# Design review: a minibinder for a Marinobacter conjugal transfer protein

The target was a conjugal transfer protein from Marinobacter, possibly a single domain of it.

Target sequence: MCLISQEVVEDLILDRTQLISGCVVLSTDFADIAEDRLIRSALESLAKNEKLAQIGEVVFAKVRLNRITGDVMLDSDGGFDCVAKEALTRLGITWESSSAENAYRRGEKHVPARCVVRVLKGDPPSLSFKGHRLLYENWL

The binder was a 64-residue minibinder that began as: GKENFDDNEDIVDDLMPGFYLPYEILELMGLKPSLSHKEEKKKIKKIAKKDPKKFKKFVKIVKQ

A model of the two together, with the target as the first chain:
């Protein structure tokens, strides 16, 4: 068993994120590189240095720099709402559109609260980015 | 290259980094709220094409 530094693990993680097709990054994506504790520490360090975003306790996401502001943003066209839903799916959580969103889609005129999902199965994590949060409707 | 970053679509991508627009801004742009951020972004890109004056106003408000 080779002892490997956190700095090397961080570099390996960044290289591999280019191969992950979605935006969500989980420690289980790197289980072949090092023990879980070291992978999680490396992910947290990358997020602290703004090379990734940490959107939940164990949930990270790819980022890019905003070309206008220079601030970190999620590397997804669908933004936080899309990335948070991807995270739920990657974690094995069964979710669906909120009841208000479904009613709006069926023709109700009231605009539903956005960035809300209904969880059907699993323990949903707390997910947020820059003050924006995924909300859970009446979790079972 | 100049044609890659300075396009209005590229500008919209960075002005709308993944959060829903406030309802006040949607009303100013003549838009109904969308169920997805991607849909809101597409509508703003359409305005950037069809109504440059309104788009310039949008850019100023969002960059504050």
């Amino acid at each position: 068993m080779c002892l490997i530094s956190q700095e090397v693990v961080e570099d390996l993680i960044l290289d591999r994120t280019q191969l992950i097709s979605g935006c969500v990054v989980l420690s289980t994506d790197f289980a072949d590189i090092a023990e879980d504790r070291l992978i999680r520490s490396a992910l947290e360090s990358l997020a602290k240095n703004e090379k990734l975003a940490q959107i939940g306790e164990v949930v990270f996401a790819k980022v890019r720099l905003n070309r206008i502001t220079g601030d970190v943003m999620l590397d997804s066209d669908g933004g936080f709402d899309c990335v948070a839903k991807e995270a739920l799916t990657r974690l094995g959580i069964t979710w669906e559109s909120s009841s208000a969103e479904n009613a709006y889609r069926r023709g109700e005129k009231h605009v539903p609260a956005r960035c809300v999902v209904r969880v059907l199965k699993g323990d949903p994590p707390s997910l947020s980015f820059k003050g924006h949060r995924l909300l859970y409707e009446n979790w079972l | 290259g100049k044609e890659n970053f300075d396009d209005n679509e590229d500008i919209v991508d960075d002005l709308m980094p993944g959060f829903y627009l406030p309802y006040e801004i949607l009303e100013l742009m003549g838009l109904k709220p969308s169920l997805s951020h991607k849909e809101e972004k597409k509508k703003i890109k359409k305005i950037a094409k069809k109504d440059p004056k309104k788009f310039k106003k949008f850019v100023k408000i969002v960059k504050q």

The site on the target included a strand and loop running from Arg64 to Met73, an aromatic group formed by Phe80, Phe129 and His132, the acidic Asp77 and Asp81, and a helix and loop from Glu101 to Cys115. All structures and binding changes described here were computed predictions, not experimental observations.

Changes always refer to binder residues. Each design was made from, and compared with, the best sequence so far, called the parent sequence.

## 1. F5D + H37E + K63F

Binder His37, in helix 3, rested against target Gly78. The binder's Lys63 only grazed target Ile68, and its Phe5 had no steady contact. My read on the prediction was a large loss in affinity. No reliable bound arrangement emerged. A glutamate near target Asp77 and Asp81 may have been repelled, although its effect could not be separated from the other changes.

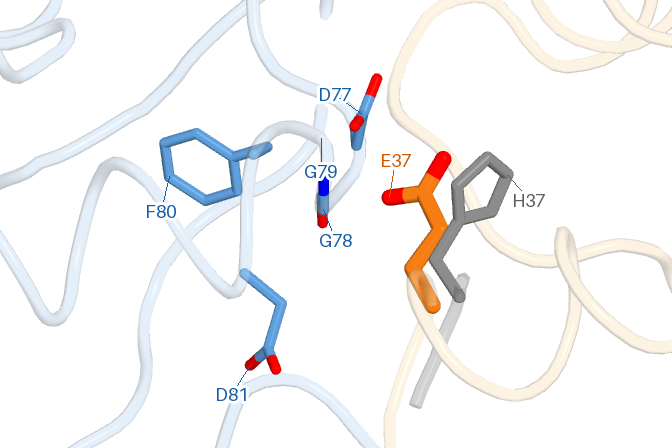
H37E near target Asp77, Gly78 and Asp81, with the old side chain in gray, the new one in orange and target residues in blue. These views use one predicted model apiece and draw its polar contacts as dashes; a bond that most other predictions lack is treated as absent in the text.

## 2. F19P + K41N

Binder Phe19, in the loop after helix 1, sat among target Phe80, Phe129 and His132, while binder Lys41 just reached target Asp77. The variant was predicted to associate far less readily than the parent sequence, and it could not be placed with confidence. Proline probably removed the aromatic packing and constrained the loop backbone, though K41N may have contributed.

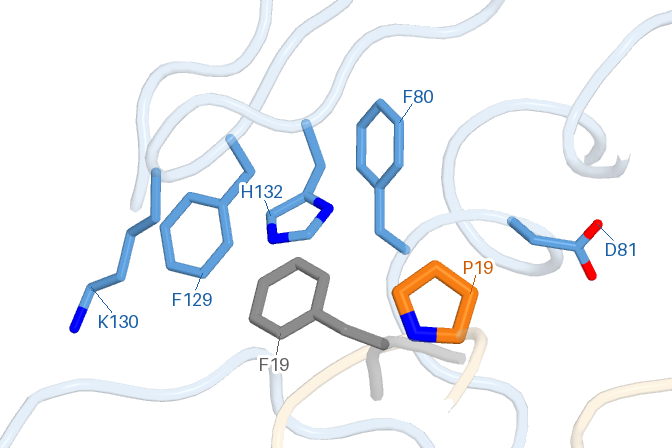
F19P laid onto the earlier pose, beside target Phe80, Phe129 and His132.

## 3. D14H + H37R

Binder Asp14, in helix 1, formed salt bridges with target Arg64 and Arg67, hydrogen-bonded with target Asn66 and Arg67, and touched target Ile68. Binder His37 lay against target Gly78. Applied to the parent sequence, the pair disfavored predicted binding.

The binder shifted, leaving its His14 against target Thr69. Its Arg37 paired with target Asp81 and Glu101 but came close to target Lys85, and its Leu15, Pro17 and Gly18 lost contacts. The new salt bridges apparently did not make up for the network lost around position 14.

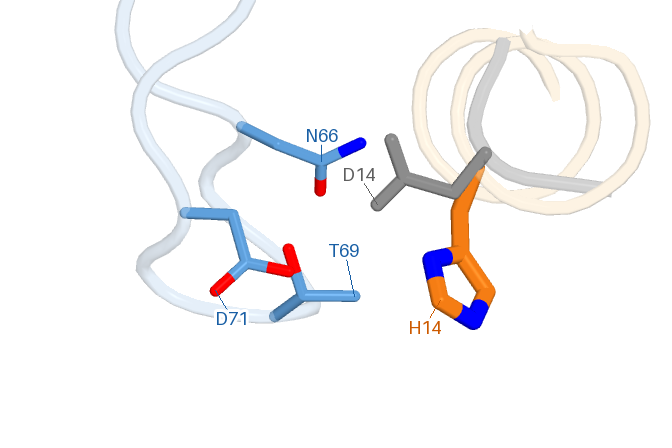
D14H with target Asn66, Thr69 and Asp71, the old binder laid onto the new pose.

## 4. Y23E + L35D

Binder Tyr23, in helix 2, lay across target Val111 and Arg114. Binder Leu35, in the following loop, nestled among target Glu101, Tyr104, Arg105 and Pro112. With both changes, computed binding came out far weaker, and no dependable pose was found. Replacing two packing side chains with carboxylates, which are costly to bury, may have loosened this side of the interface, but neither change could be blamed alone.

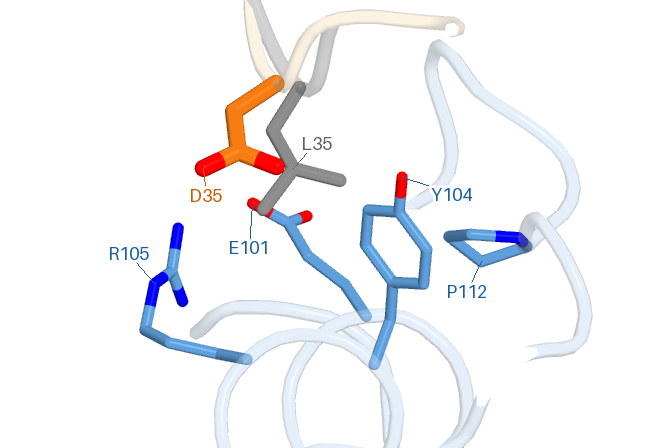
L35D laid onto the earlier pose, among target Glu101, Tyr104, Arg105 and Pro112.

## 5. D14M + Y20D + L21A

Binder Asp14 paired with target Arg64 and Arg67. In the loop beyond it, Tyr20 hydrogen-bonded to target Asp81 and leaned on target Arg114, which also bonded to the backbone of binder Leu21. I read this design as a large predicted drop in affinity. Its placement was unresolved. Methionine could not keep the salt bridges, and binder Asp20 would have put negative charge beside target Asp81, so either was a plausible cause.

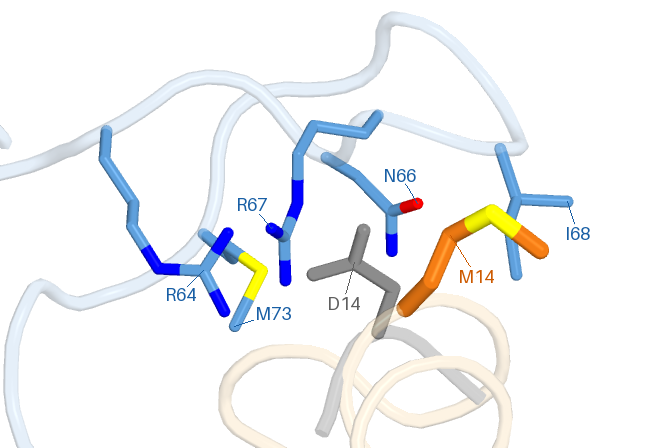
D14M laid onto the earlier pose, near target Arg64, Asn66 and Arg67.

## 6. L15R + L21D

Binder Leu15, in helix 1, made a hydrophobic contact with target Ile68, and binder Leu21 engaged target Arg114 through its backbone. This variant was expected to associate much less readily, and it gave no trustworthy complex. Arginine was probably a poor partner for isoleucine. Aspartate could in principle have kept the backbone bond, so any cost at position 21 may have involved the binder's own fold.

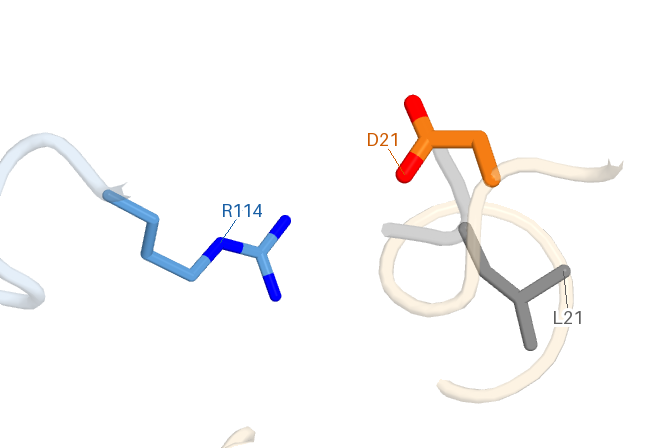
L21D laid onto the earlier pose, next to target Arg114.

## 7. D7Y + L26I

Binder Asp7, in the N-terminal loop, had no lasting target contact, and binder Leu26, in helix 2, brushed target Arg114. Applied together, the changes strongly favored predicted binding, and this design became the parent sequence.

Neither new side chain touched the target steadily. Elsewhere, binder Ile11 met target Ile68 and binder Tyr23 gained a hydrogen bond to target Arg114, while binder Pro33 lost its backbone bond to target Tyr104. These small adjustments did not explain so large a gain.

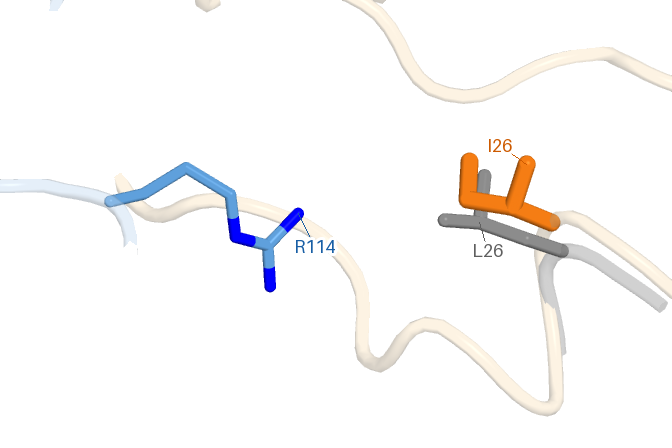
L26I beside target Arg114.

## 8. G18W + P33V

Binder Gly18 shared a backbone-to-backbone hydrogen bond with target Phe80, and binder Pro33, also in a loop, rested on target Val111. With these replacements, modelled binding came out far weaker than for the parent sequence. No convincing pose remained. The close backbone approach probably left little room for tryptophan, and losing proline may have made its loop more flexible.

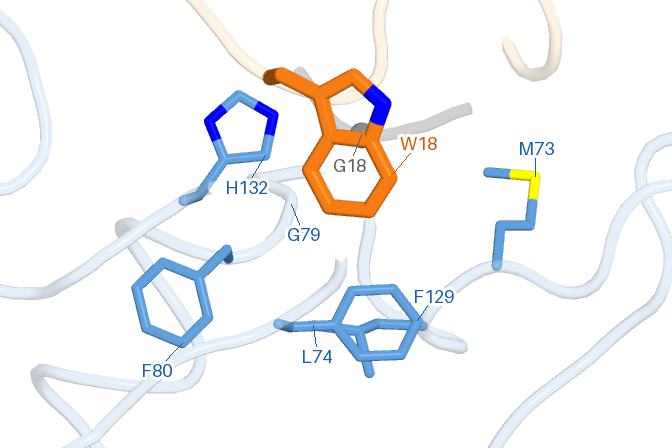
G18W with target Met73, Phe80, Phe129 and His132.

## 9. F19R + L35D

Binder Phe19 occupied the target's aromatic group, and binder Leu35 contacted target Glu101, Tyr104, Arg105 and Pro112. My read on this pair was a large computed loss in affinity.

The binder moved. Its Arg19 found no steady partner, its Asp35 made only a backbone hydrogen bond to target Arg105, and its Tyr20 switched from target Asp81 to target Glu101. Binder Pro17 and Gly18 also lost their contacts, suggesting that the phenyl ring had helped seat the whole loop.

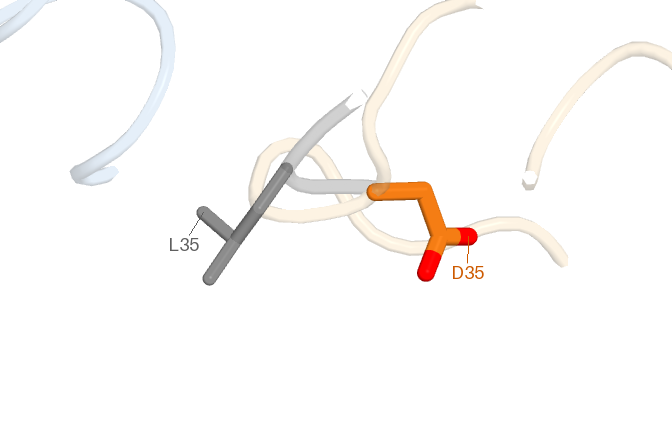
L35D, with the old binder laid onto the new pose.

## 10. Y20L + L35D

Binder Tyr20 hydrogen-bonded to target Asp81 and lay against target Arg114 and Cys115, while binder Leu35 filled its niche by target Tyr104. The variant was predicted to associate about as readily as the parent sequence, which was retained.

Binder Leu20 kept contact with target Arg114, but binder Asp35 hardly reached the target. New contacts may have compensated, including a salt bridge from binder Lys41 to target Asp77 and a backbone bond from binder Asp13 to target Arg64. In this combination, neither original side chain appeared essential.

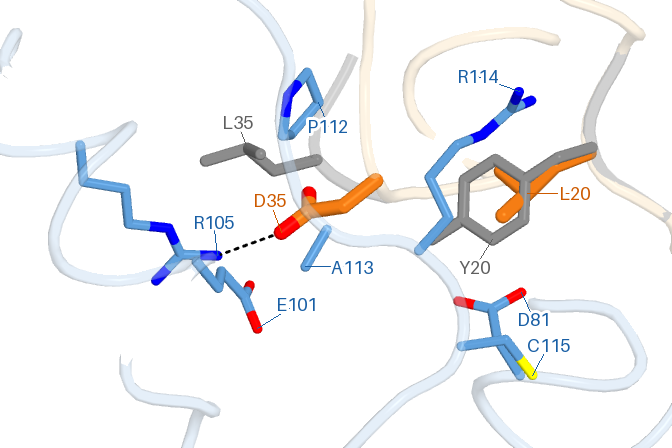
Y20L and L35D with target Asp81, Glu101, Arg105 and Arg114.

## 11. D14F + P17Q + L21Q

Binder Asp14 bridged target Arg64 and Arg67, binder Pro17 sat on target Met73, and the backbone of binder Leu21 bonded to target Arg114. Applied to the parent sequence, the changes heavily disfavored modelled binding. The complex could not be reliably positioned. Lost charge pairing was a likely contributor, although both glutamines also put polar groups in place of nonpolar ones.

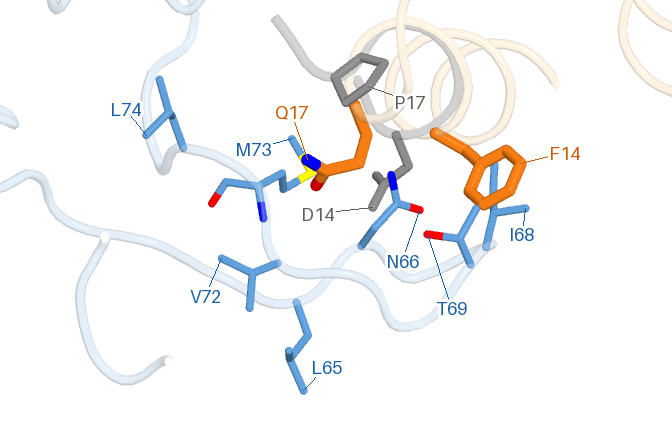
D14F and P17Q laid onto the earlier pose, near target Asn66, Ile68 and Met73.

## 12. D13Q + I26L + K63L

Binder Asp13, in helix 1, lay close to the like-charged target Asp77. Binder Ile26 had no steady contact, and binder Lys63, in helix 4, skimmed target Ile68. With these changes, predicted binding came out stronger, and the design became the parent sequence.

Binder Gln13 touched the target only lightly, binder Leu63 settled against target Ile68, and the restored Leu26 again grazed target Arg114. Binder Pro33 regained its bond to target Tyr104 and met target Pro112. Less repulsion and added hydrophobic contact were both plausible reasons.

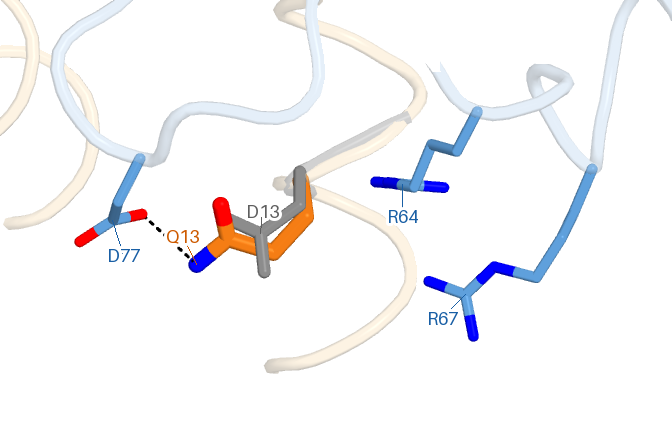
D13Q with target Arg64, Arg67 and Asp77.

## 13. D14T + Y20F + L35I

Binder Asp14 held target Arg64 and Arg67, binder Tyr20 bonded to target Asp81, and binder Leu35 fitted against target Tyr104 and its neighbors. I read the prediction as a steep fall in affinity. There was no confident structure to inspect. Because design 10 had tolerated larger changes at positions 20 and 35, the missing charge at position 14 was the leading suspect, though it was not isolated.

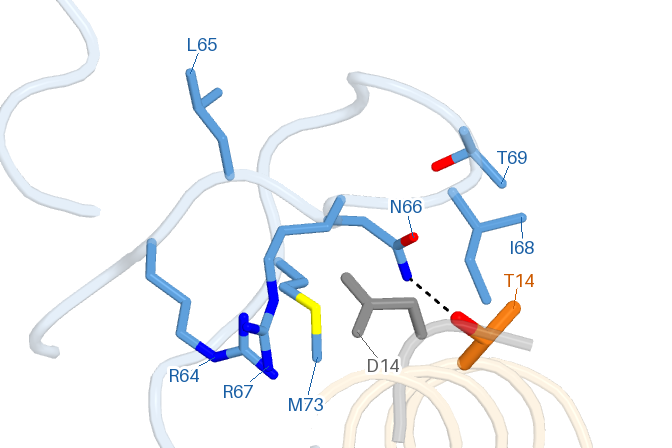
D14T with target Arg64, Asn66, Arg67 and Ile68.

## 14. Q13R + Y20E + L35Y

Binder Gln13 lightly touched target Arg64, Arg67, Met73 and Asp77. Binder Tyr20 engaged target Asp81, Arg114 and Cys115, and binder Leu35 contacted target Glu101, Tyr104, Arg105 and Pro112. The variant was computed to associate far less readily than the parent sequence.

Binder Arg13 sat near the positive target Arg64, binder Glu20 kept only target Arg114, and binder Tyr35 retained all its partners except target Arg105. Mismatched charges at positions 13 and 20 probably mattered, perhaps along with the lost packing.

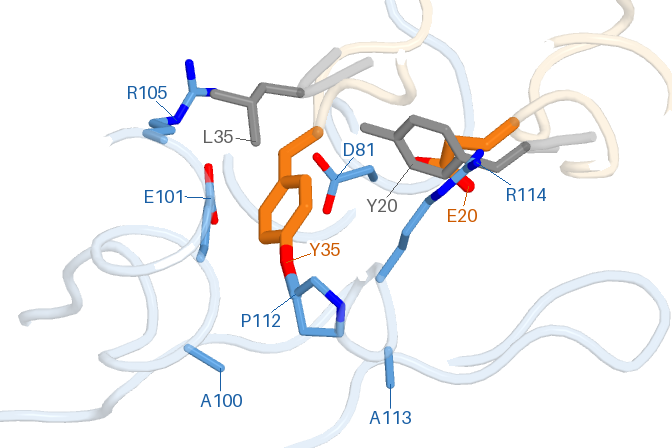
Y20E and L35Y with target Asp81, Glu101, Pro112 and Arg114.

## 15. Q13N + G18Y

Binder Gln13 made only glancing contacts, while binder Gly18 bonded to the backbone of target Phe80. Introduced into the parent sequence, the pair strongly disfavored predicted binding.

Binder Asn13 behaved much like glutamine. Binder Tyr18 reached target Val72, Met73, Phe129 and Lys130, but the bond to target Phe80 disappeared, and binder Phe19 and Tyr20 each lost some packing. The bulky ring seemed to gain its contacts at its neighbors' expense.

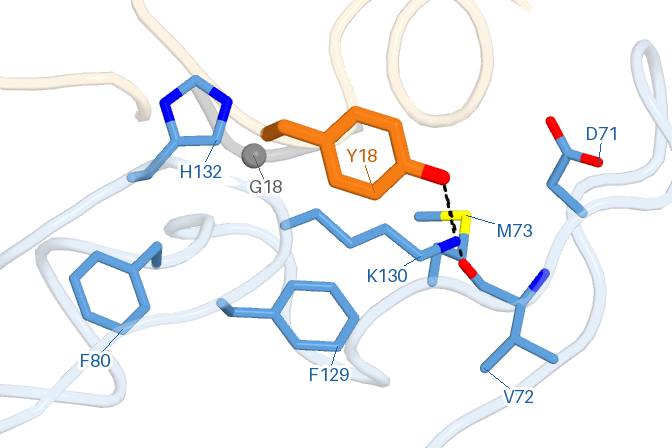
G18Y with target Val72, Met73, Phe80, Phe129 and Lys130.

## 16. K2I + I11D

Binder Lys2, in the N-terminal loop, had no stable contact, and binder Ile11, in helix 1, lay against target Ile68. With this pair, computed binding came out stronger, and both changes were carried forward.

Binder Asp11 scarcely touched target Ile68, but binder Ile2 and Tyr7 both closed onto it. Nonpolar cover from the N-terminal loop may have outweighed the contact given up by the helix.

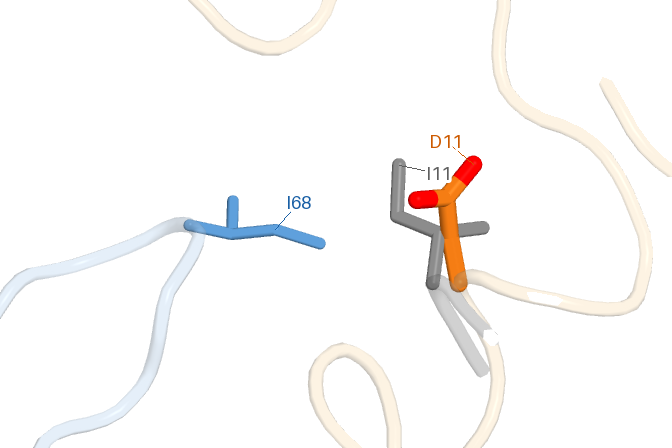
I11D beside target Ile68.

## 17. I2V + Y20E

Binder Ile2 rested on target Ile68, and binder Tyr20 bonded to target Asp81 while contacting target Arg114 and Cys115. My read on this design was a predicted loss in affinity.

The shorter binder Val2 made no steady contact. Binder Glu20 still touched target Arg114 but sat near the negative target Asp81, and binder Pro33 lost its contacts with target Tyr104 and Pro112. Charge repulsion and reduced packing probably both contributed.

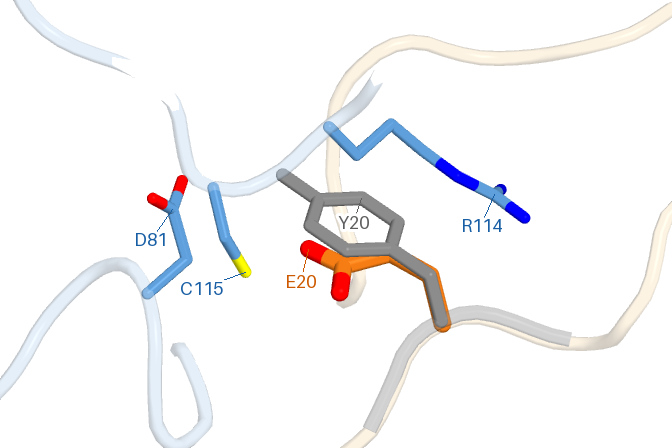
Y20E with target Asp81, Arg114 and Cys115.

## The best design and what the target favors

Design 16 ranked best, with predicted binding far stronger than the start's. It carried K2I + D7Y + I11D + D13Q + K63L, and its interface was modelled with confidence.

Final sequence: GIENFDYNEDDVQDLMPGFYLPYEILELMGLKPSLSHKEEKKKIKKIAKKDPKKFKKFVKIVLQ

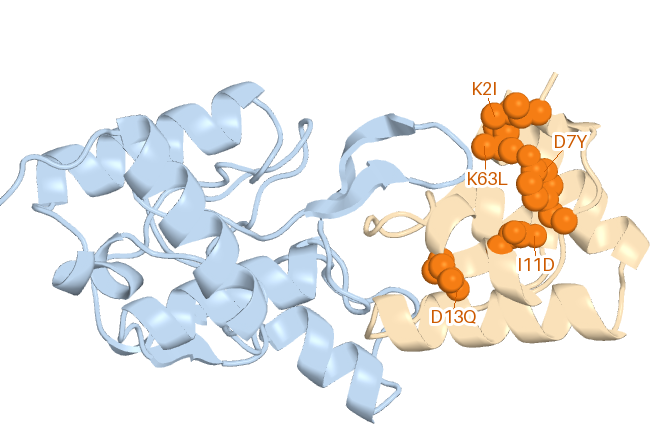
The final complex, with the target in pale blue, the binder in pale orange and side chains that differ from the start as orange spheres.

The predictions favored keeping the binder's Asp14 paired with target Arg64 and Arg67, its Gly18 against the backbone of target Phe80, and its aromatic Phe19 among target Phe80, Phe129 and His132. Every design that replaced one of these ranked lower, although none was changed alone. They also favored nonpolar side chains around target Ile68, supplied by binder Ile2, Tyr7, Leu15 and Leu63, and a neutral glutamine at binder position 13, between target charges of both signs.

Around target Arg114, the best model used binder Tyr20 and Tyr23 for packing and binder Leu21 for a backbone bond, while binder Pro33 and Leu35 engaged target Tyr104 and Pro112. Binder positions 20 and 35 had some latitude, since Y20L + L35D was tolerated. The predictions argued against acidic residues at binder position 20, bulky rings at position 18, and giving up either the charge at position 14 or the ring at position 19.